# A minibinder on the helices of a MarR regulator

A tyrosine sits on a helix near the target's C-terminus, flanked by greasy side chains and an aspartate. It offers a binder both a ring to pack against and a hydroxyl for hydrogen bonding. The target is a MarR family transcriptional regulator from Anaerocolumna, and the binder is a 65-residue miniprotein with three helices.

Target sequence: MEKNITHEFIMVMNKLRKLTHKHHSKDMVHQGEFMMLGAIHGCMEENRANQKNDPGVKVSELSDKIHSTKPATSKMLNALEEKGYIERISDKKDRRVVYIRLSAAGEKIIKESLHRMHIFAECTIKRMGEEDAKDFIRLLNKFYDAVYEEMKDMKRDKEDCEKE

Starting binder: SKKKKRRKLFDILYDFLEKMKKKNSISIAFEAYARIRAVSGDDDDDEEVEFAYFLTFLFGLIANQ

Predicted complex (target, then binder):
């Protein structure tokens, strides 16, 4: 009986995973490229919140955030630049410093995709009904906390083993 | 190796969850996706990579509130 609940959970999670896998965006960028645009967007928002005057985000900052090499990061940025979704801006005082920012087209891609995601989520929530939707959101947050605490324990146990 | 890849994916997911707990922003989900892509490349066959994307998507929806 107890193993049936865990099995049912795994089955439902796989069902949702396969559903989202099949409905990837038909935008003019690959999913990974879309997520890079979002990461650039987020960095630009952070710079504005911190009142930085930089014309964009440094390539080194993006590389550090995604824990990737500068060459690998630059390769993806090249593809986005070729599509017209980002701009590279050289620092006038040190040409080795390159800033990345979203172009107007890149901004539009992000805003339109987020809008479509919001509409899809809103329509999906309406199909569930308001009462069930509120319960689902509460339980999803509870699930998030459970996953976070479990992974936190796994990380602590891993660090303890390494000290031995 | 697959063991190194699993460790990187775990670290990415843990970092994502930790950041989301402190700051509820969709940009954190975008960062996590980019990091998963950097580890996986274009390889869609790996179930662990697909599951990492799914968890990031699922919990990113919470941030989009």
């Amino acid at each position: 009986m107890e193993k049936n609940i865990t099995h049912e959970f795994i089955m439902v999670m796989n069902k949702l995973r396969k559903l989202t896998h099949k409905h990837h965006s038909k935008d003019m960028v690959h999913q990974g490229e879309f997520m890079m645009l979002g990461a650039i967007h987020g960095c630009m928002e952070e710079n504005r919140a911190n009142q930085k005057n930089d014309p964009g985000v440094k390539v080194s900052e993006l590389s550090d955030k995604i824990h990737s090499t500068k060459p690998a990061t630059s390769k993806m940025l090249n593809a986005l630049e070729e599509k017209g979704y980002i701009e590279r801006i050289s620092d006038k005082k040190d040409r080795r410093v390159v800033y990345i920012r979203l172009s107007a087209a890149g901004e539009k891609i992000i805003k339109e995709s987020l809008h479509r995601m919001h509409i899809f989520a809103e329509c999906t929530i309406k199909r569930m009904g308001e009462e069930d939707a509120k319960d689902f959101i509460r339980l999803l947050n509870k699930f998030y906390d459970a996953v976070y605490e479990e992974m936190k324990d796994m990380k602590r146990d891993k660090e303890d083993c390494e000290k031995e | 190796s697959k063991k190194k890849k699993r460790r990187k994916l775990f670290d990415i997911l843990y970092d994502f969850l930790e950041k989301m707990k402190k700051k509820n922003s969709i940009s954190i989900a975008f960062e996590a996706y980019a990091r998963i892509r950097a580890v996986s490349g274009d390889d869609d066959d790996d179930e662990e990579v697909e599951f990492a994307y799914f968890l990031t998507f699922l919990f990113g929806l919470i941030a989009n509130q």

Every structure and binding change here is a model's prediction, not a measurement. Each trial makes several replacements in the running best, which begins as the starting binder.

## The middle helix

What does S27Q/F30I/R35P/R37Q do to the interaction? Binder Ser27 grazes target Gly42, and Phe30 rests on target Phe34, Met35, Gly38 and Leu114. Binder Arg35 lies against target Ile66 and hydrogen-bonds to His67, while Arg37 meets target Gly32.

It is predicted to loosen the interaction sharply, leaving no reliable bound arrangement. Proline may disrupt the helix, and isoleucine cannot supply a ring's broad face, but neither effect is isolated.

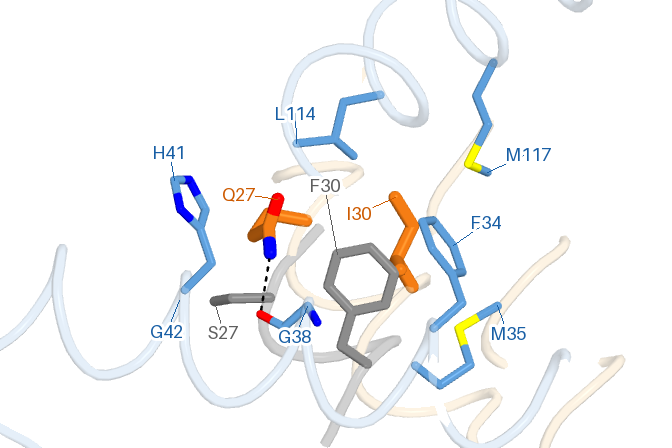
F30I and S27Q near target Phe34, Met35, Gly38 and Gly42, with old side chains gray, new ones orange and target residues blue. Each close-up shows one of several predicted models, with close polar atoms joined by dashes; a bond that most other predictions lack is treated as absent in the text.

Does K21L/F30Q/Y33M affect binding? Besides Phe30, it replaces binder Tyr33, which leans on target Met35, and Lys21. That lysine forms a salt bridge with target Asp145, touches Tyr148 and has a backbone hydrogen bond to Tyr144, the tyrosine introduced above.

It seems to: predicted binding weakens greatly, and again the binder cannot be placed with confidence. Leucine cannot pair with aspartate, and polar glutamine probably suits the greasy patch poorly.

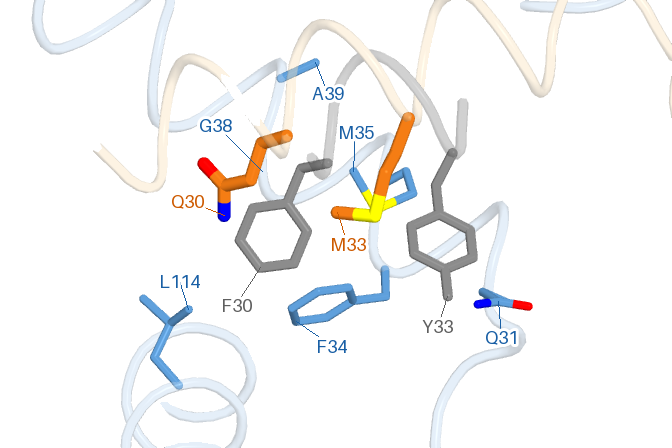
F30Q and Y33M beside target Phe34, Met35 and Leu114.

## Along the target's C-terminal helix

Is K21A/F57M likely to strengthen binding? It shortens that same lysine and replaces binder Phe57, which covers target Thr20.

No, the model expects weaker binding. Ala21 keeps the backbone hydrogen bond but loses target Asp145 and Tyr148, and Met57 only brushes target His24. Binder Arg35 also loses its hydrogen bond. These losses apparently outweigh small gains elsewhere.

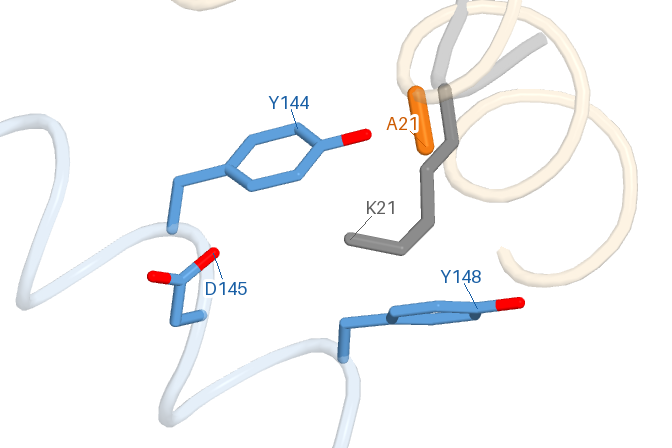
K21A opposite target Tyr144, Asp145 and Tyr148.

What does R7Q/I62V do to the interaction? Binder Arg7 pairs with target Glu162 but lies against the like-charged Lys158. Binder Ile62 touches target Leu140.

Nothing notable: the predicted interaction holds, and the running best stays. Gln7 hydrogen-bonds to target Lys158, and Val62 still reaches Leu140. Removing a repulsion may roughly pay for the lost salt bridge.

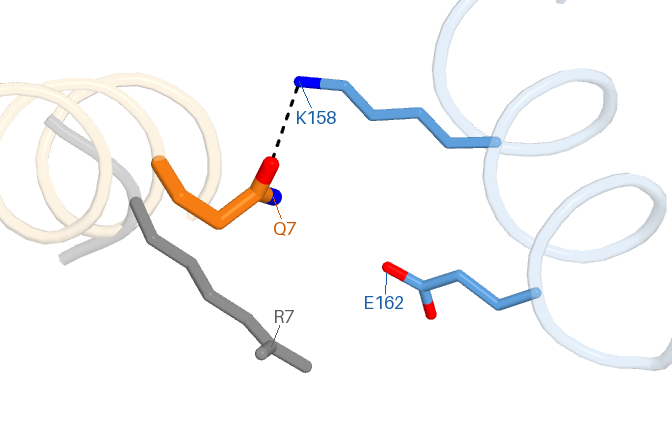
R7Q with target Lys158 and Glu162.

Does Y14M/K21L/L61W affect binding? Binder Tyr14 nestles among target Tyr148, Met151, Lys152 and Lys155. Lys21 holds its salt bridge, and binder Leu61 skims target Met117.

It seems to: computed binding falls steeply, with no dependable pose to inspect. Losing both a ring and a charge pair along one helix is a plausible cause, though the bulky tryptophan could contribute.

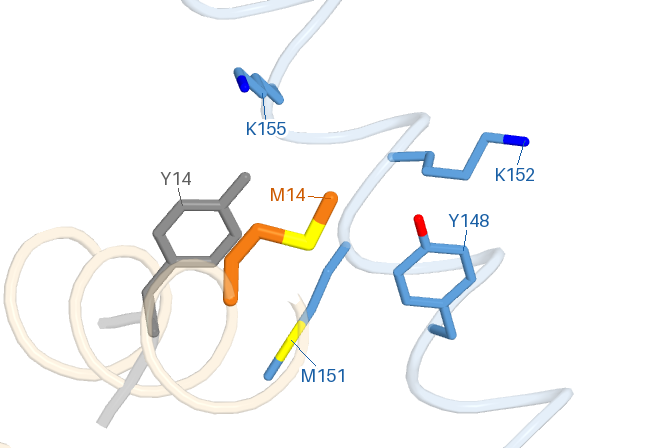
Y14M among target Tyr148, Met151, Lys152 and Lys155.

## The target's two end helices

Is L13V/F51W likely to strengthen binding? Binder Leu13 hardly reaches target Met151, and binder Phe51 makes only glancing contact with target Arg17.

Yes, the prediction improves, and this becomes the running best. Val13 settles against target Met151, while Trp51 spreads over target Met13, Asn14 and Arg17. Binder Glu18 also picks up target Tyr148. The larger ring probably covers surface that phenylalanine leaves open, although valine may share the credit.

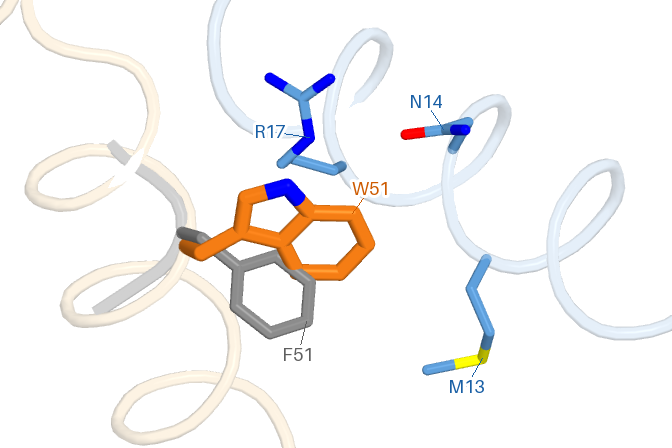
F51W against target Met13, Asn14 and Arg17.

What does F10L/Y33N/Y53R do to the interaction? Binder Phe10 lies across target Met151, Met154 and Lys155, and Tyr33 rests on target Met35. Binder Tyr53 has no lasting contact with the target.

The modelled interaction loosens considerably. Leu10 only skims the methionines, and binder Leu58 slips off target Leu140. Asn33 still meets Met35, and Arg53 remains out of contact. Leucine may be too small here, since methionines pack well against aromatic faces.

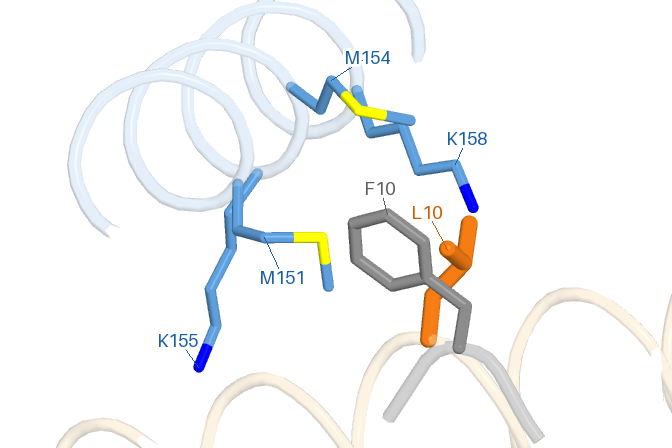
F10L near target Met151, Met154, Lys155 and Lys158.

Does D15L/L17A affect binding? Binder Asp15 has no regular partner on the target. Binder Leu17 sits against target Tyr144 and Tyr148, its backbone hydrogen-bonded to Tyr144.

It seems to: binding is predicted to be much weaker, and the pose becomes uncertain. Alanine probably leaves a gap beside the tyrosines, while Leu15 may expose a greasy group to water.

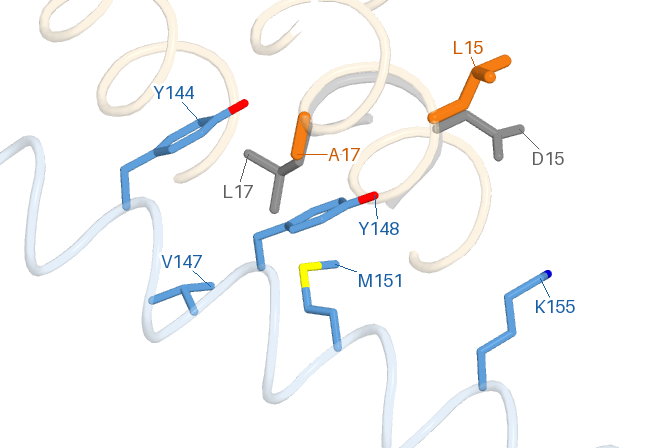
L17A and D15L facing target Tyr144, Val147 and Tyr148.

## Around the middle helix and its neighbors

Is Y14W/R35D likely to strengthen binding? It enlarges the binder ring beside target Tyr148 and Met151, and reverses the charge beside target Ile66 and His67.

No, it probably weakens binding a great deal. Yet Trp14 keeps the same neighbors, and Asp35 still touches both partners, now hydrogen-bonding to the backbone of His67. Binder Glu18 loses target Tyr148, but the contacts do not explain so large a drop.

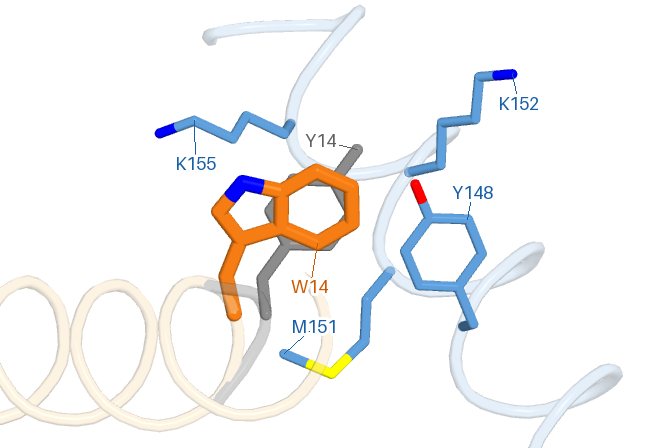
Y14W among target Tyr148, Met151, Lys152 and Lys155.

What does R37Y/E50Q do to the interaction? In the running best, binder Arg37 just grazes target Gly32 and Met76, while binder Glu50 forms a salt bridge with target Arg17.

It tightens the predicted interaction, and both replacements carry forward. Tyr37 lies on target His30 and Gly32, and binder Asp42 gains a hydrogen bond to His30. Gln50 hydrogen-bonds to target Arg17 and packs against it and His21. A flat ring may suit the exposed backbone at glycine, and the salt bridge appears dispensable in this combination.

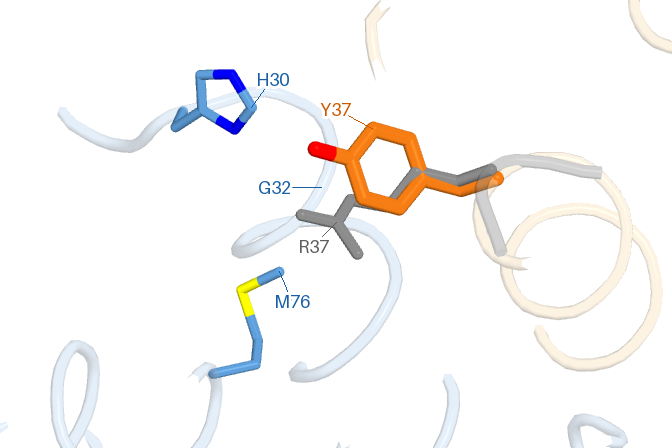
R37Y near target His30, Gly32 and Met76.

Does Y14F/F30Y/I62L affect binding? Binder Tyr14 occupies its usual niche, and Ile62 touches target Leu140. Binder Phe30 now contacts target Gly38, His41, Ile110 and Leu114.

It doesn't appear to in the prediction, so nothing carries forward. Phe14 keeps the tyrosine's neighbors, suggesting that the hydroxyl matters little. Tyr30 retains only target Gly38, whereas Leu62 adds target Tyr144. Gains and losses may cancel.

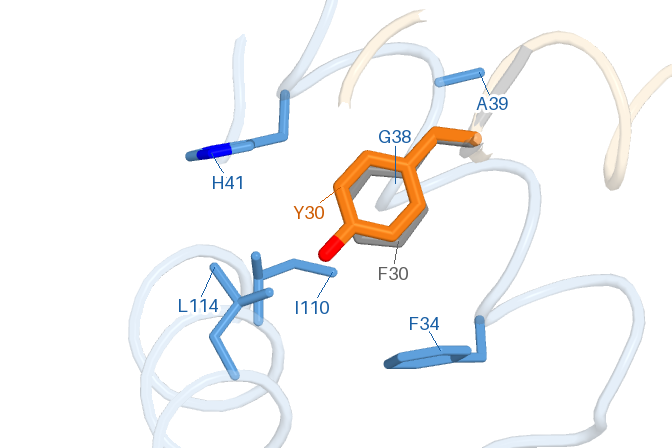
F30Y beside target Gly38, His41, Ile110 and Leu114.

Is E18I/K23Q/Y37I/F57L likely to strengthen binding? Binder Glu18 touches target Tyr148, Tyr37 covers target His30 and Gly32, and Phe57 covers target Thr20. Binder Lys23, in a loop, has no settled partner.

No, expected binding drops sharply. Ile37 keeps Gly32 but loses His30, as does binder Asp42. Ile18 scarcely reaches Tyr148, and binder Met20 leaves target Tyr144, although Leu57 holds Thr20. Despite some new contacts elsewhere, the branched side chains seem to cover too little surface.

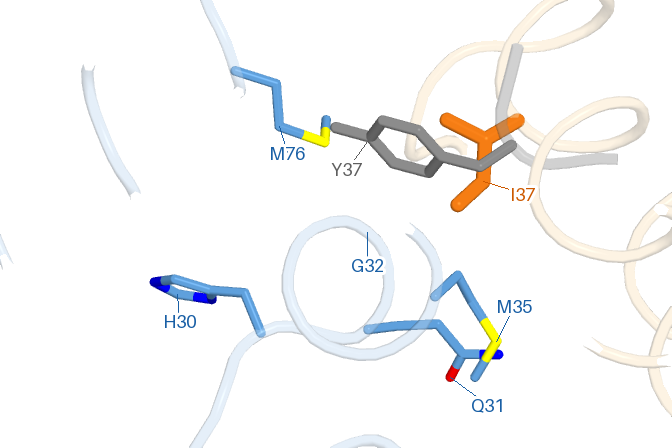
Y37I near target His30, Gly32 and Met35.

## Around target Arg17 and Tyr144

What does M20Q/K23A/Q50H/W51E do to the interaction? Binder Met20 touches target Tyr144, and Lys23 remains unpartnered. Binder Gln50 and Trp51 both engage target Arg17 and its neighbors.

The computed interaction loosens. Gln20 still meets Tyr144, but His50 and Glu51 only brush Arg17. Glutamate looks like a natural partner for arginine, yet no salt bridge forms, and the tryptophan's packing is gone. This patch seems to favor coverage over charge alone.

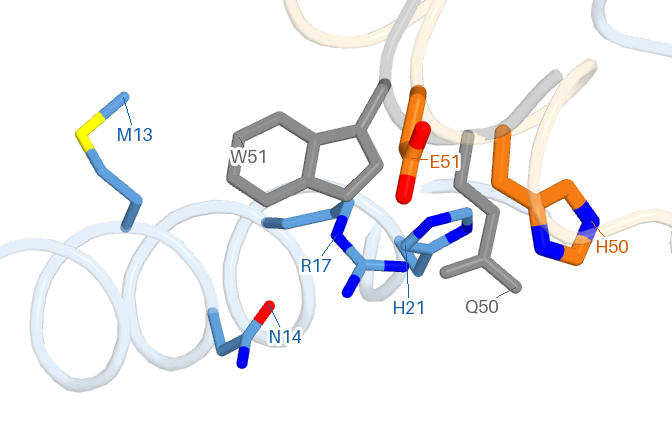
W51E and Q50H opposite target Met13, Asn14, Arg17 and His21.

Does K21Y/Q50W/F59I affect binding? Binder Lys21 pairs with target Asp145, and Gln50 hydrogen-bonds to target Arg17. Binder Phe59 fits against target Phe143, Tyr144 and Val147.

It seems to: modelled binding weakens severely. Tyr21 lies against target Tyr144 and Tyr148, and Trp50 against target Met13 and Arg17, but the salt bridge and Gln50's hydrogen bond vanish. Ile59 keeps only Tyr144, and binder Tyr14, Glu18 and Met20 lose contacts too. The added bulk may shift the binder's first helix.

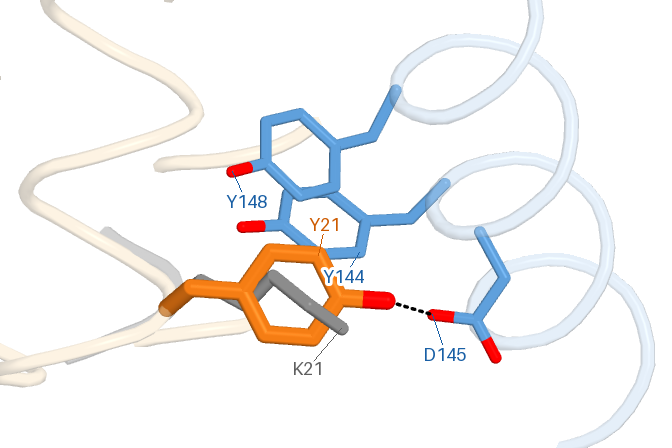
K21Y against target Tyr144, Asp145 and Tyr148.

## Across the binder's face

Is A34V/T56V/I62L likely to strengthen binding? Binder Ala34 sits between target Met35 and Ile66, and Ile62 touches target Leu140. Binder Thr56 makes no sustained contact.

Yes, the model favors it, and it becomes the running best. Val34 also reaches target Met36, Leu62 extends to target Asn141 and Tyr144, and binder Phe30 gains target Ala39. Val56 stays clear of the target. Snugger packing is the likely reason, though I62L also appeared in a neutral trial and cannot claim the gain alone.

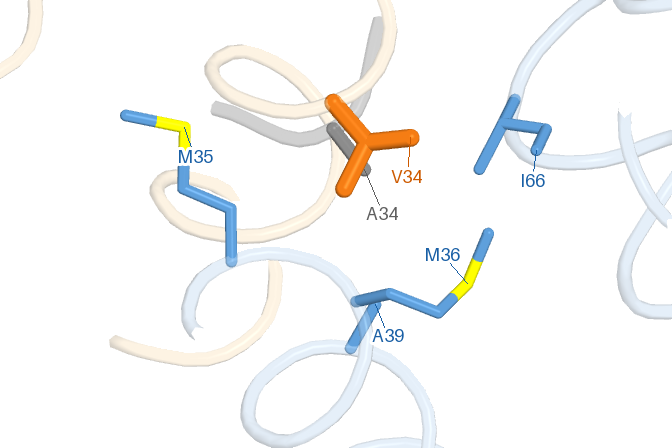
A34V among target Met35, Met36, Ala39 and Ile66.

What does K5L/R7E/M20F/A38I do to the interaction? Binder Arg7 still pairs with target Glu162 while crowding the positive Lys158, and Met20 touches target Tyr144. Binder Lys5 and Ala38 have no consistent target contacts.

It tightens the predicted interaction, and these replacements are kept. Glu7 forms a salt bridge with target Lys158, Phe20 rests on Tyr144, and Ile38 reaches target Ile66 and Met76. Leu5 remains out of contact. Elsewhere, binder Glu47 pairs with target Arg17. Both charge matching and added packing plausibly help.

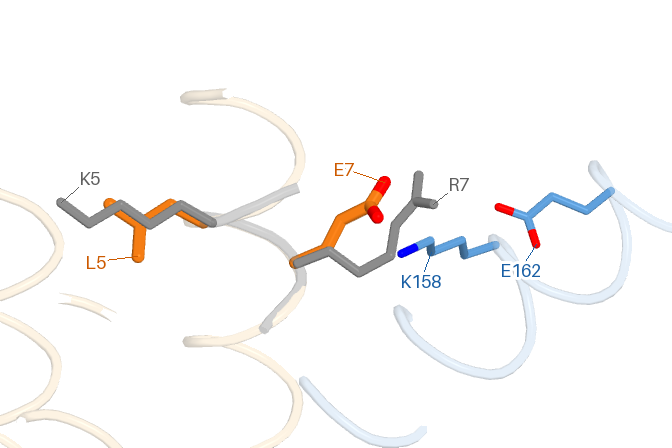
R7E and K5L, with target Lys158 and Glu162.

## What this target wants

The best design overall combines L13V/F51W, R37Y/E50Q, A34V/T56V/I62L and K5L/R7E/M20F/A38I. Its modelled interface is confident, and its predicted binding is far better than the starting binder's.

Final binder: SKKKLREKLFDIVYDFLEKFKKKNSISIAFEAYVRIYIVSGDDDDDEEVQWAYFLVFLFGLLANQ

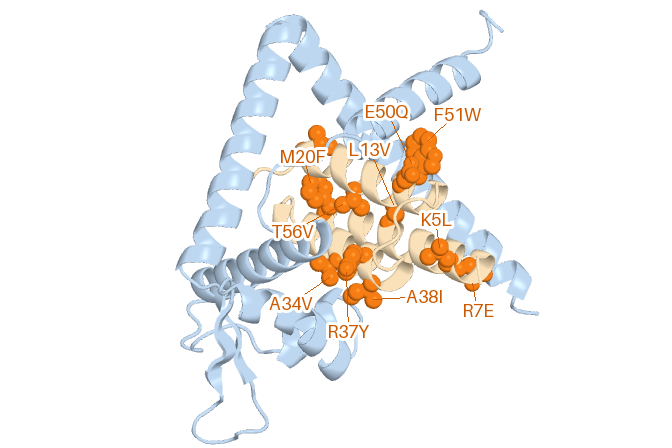
The final complex, with the target pale blue, the binder pale orange and side chains that differ from the start as orange spheres.

Along the target's C-terminal helix, the predictions favor aromatic rings at binder positions 10 and 14, with Leu17, Phe20, Phe59 and Leu62 gathered around target Tyr144. They also favor matched charges, with binder Lys21 opposite target Asp145 and Glu7 opposite target Lys158.

On the binder's middle helix, they favor rings at 30 and 37, branched hydrophobic residues at 34 and 38, and Arg35 beside target His67. On its third helix, they favor Trp51 and a hydrogen-bonding Gln50 at target Arg17, with Phe57 over target Thr20.

The predictions argue against trading contacting rings for smaller side chains, trimming binder Leu17, removing the charge at 21, or placing proline or aspartate at 35. Because every replacement comes in a group, these preferences are inferred from combinations.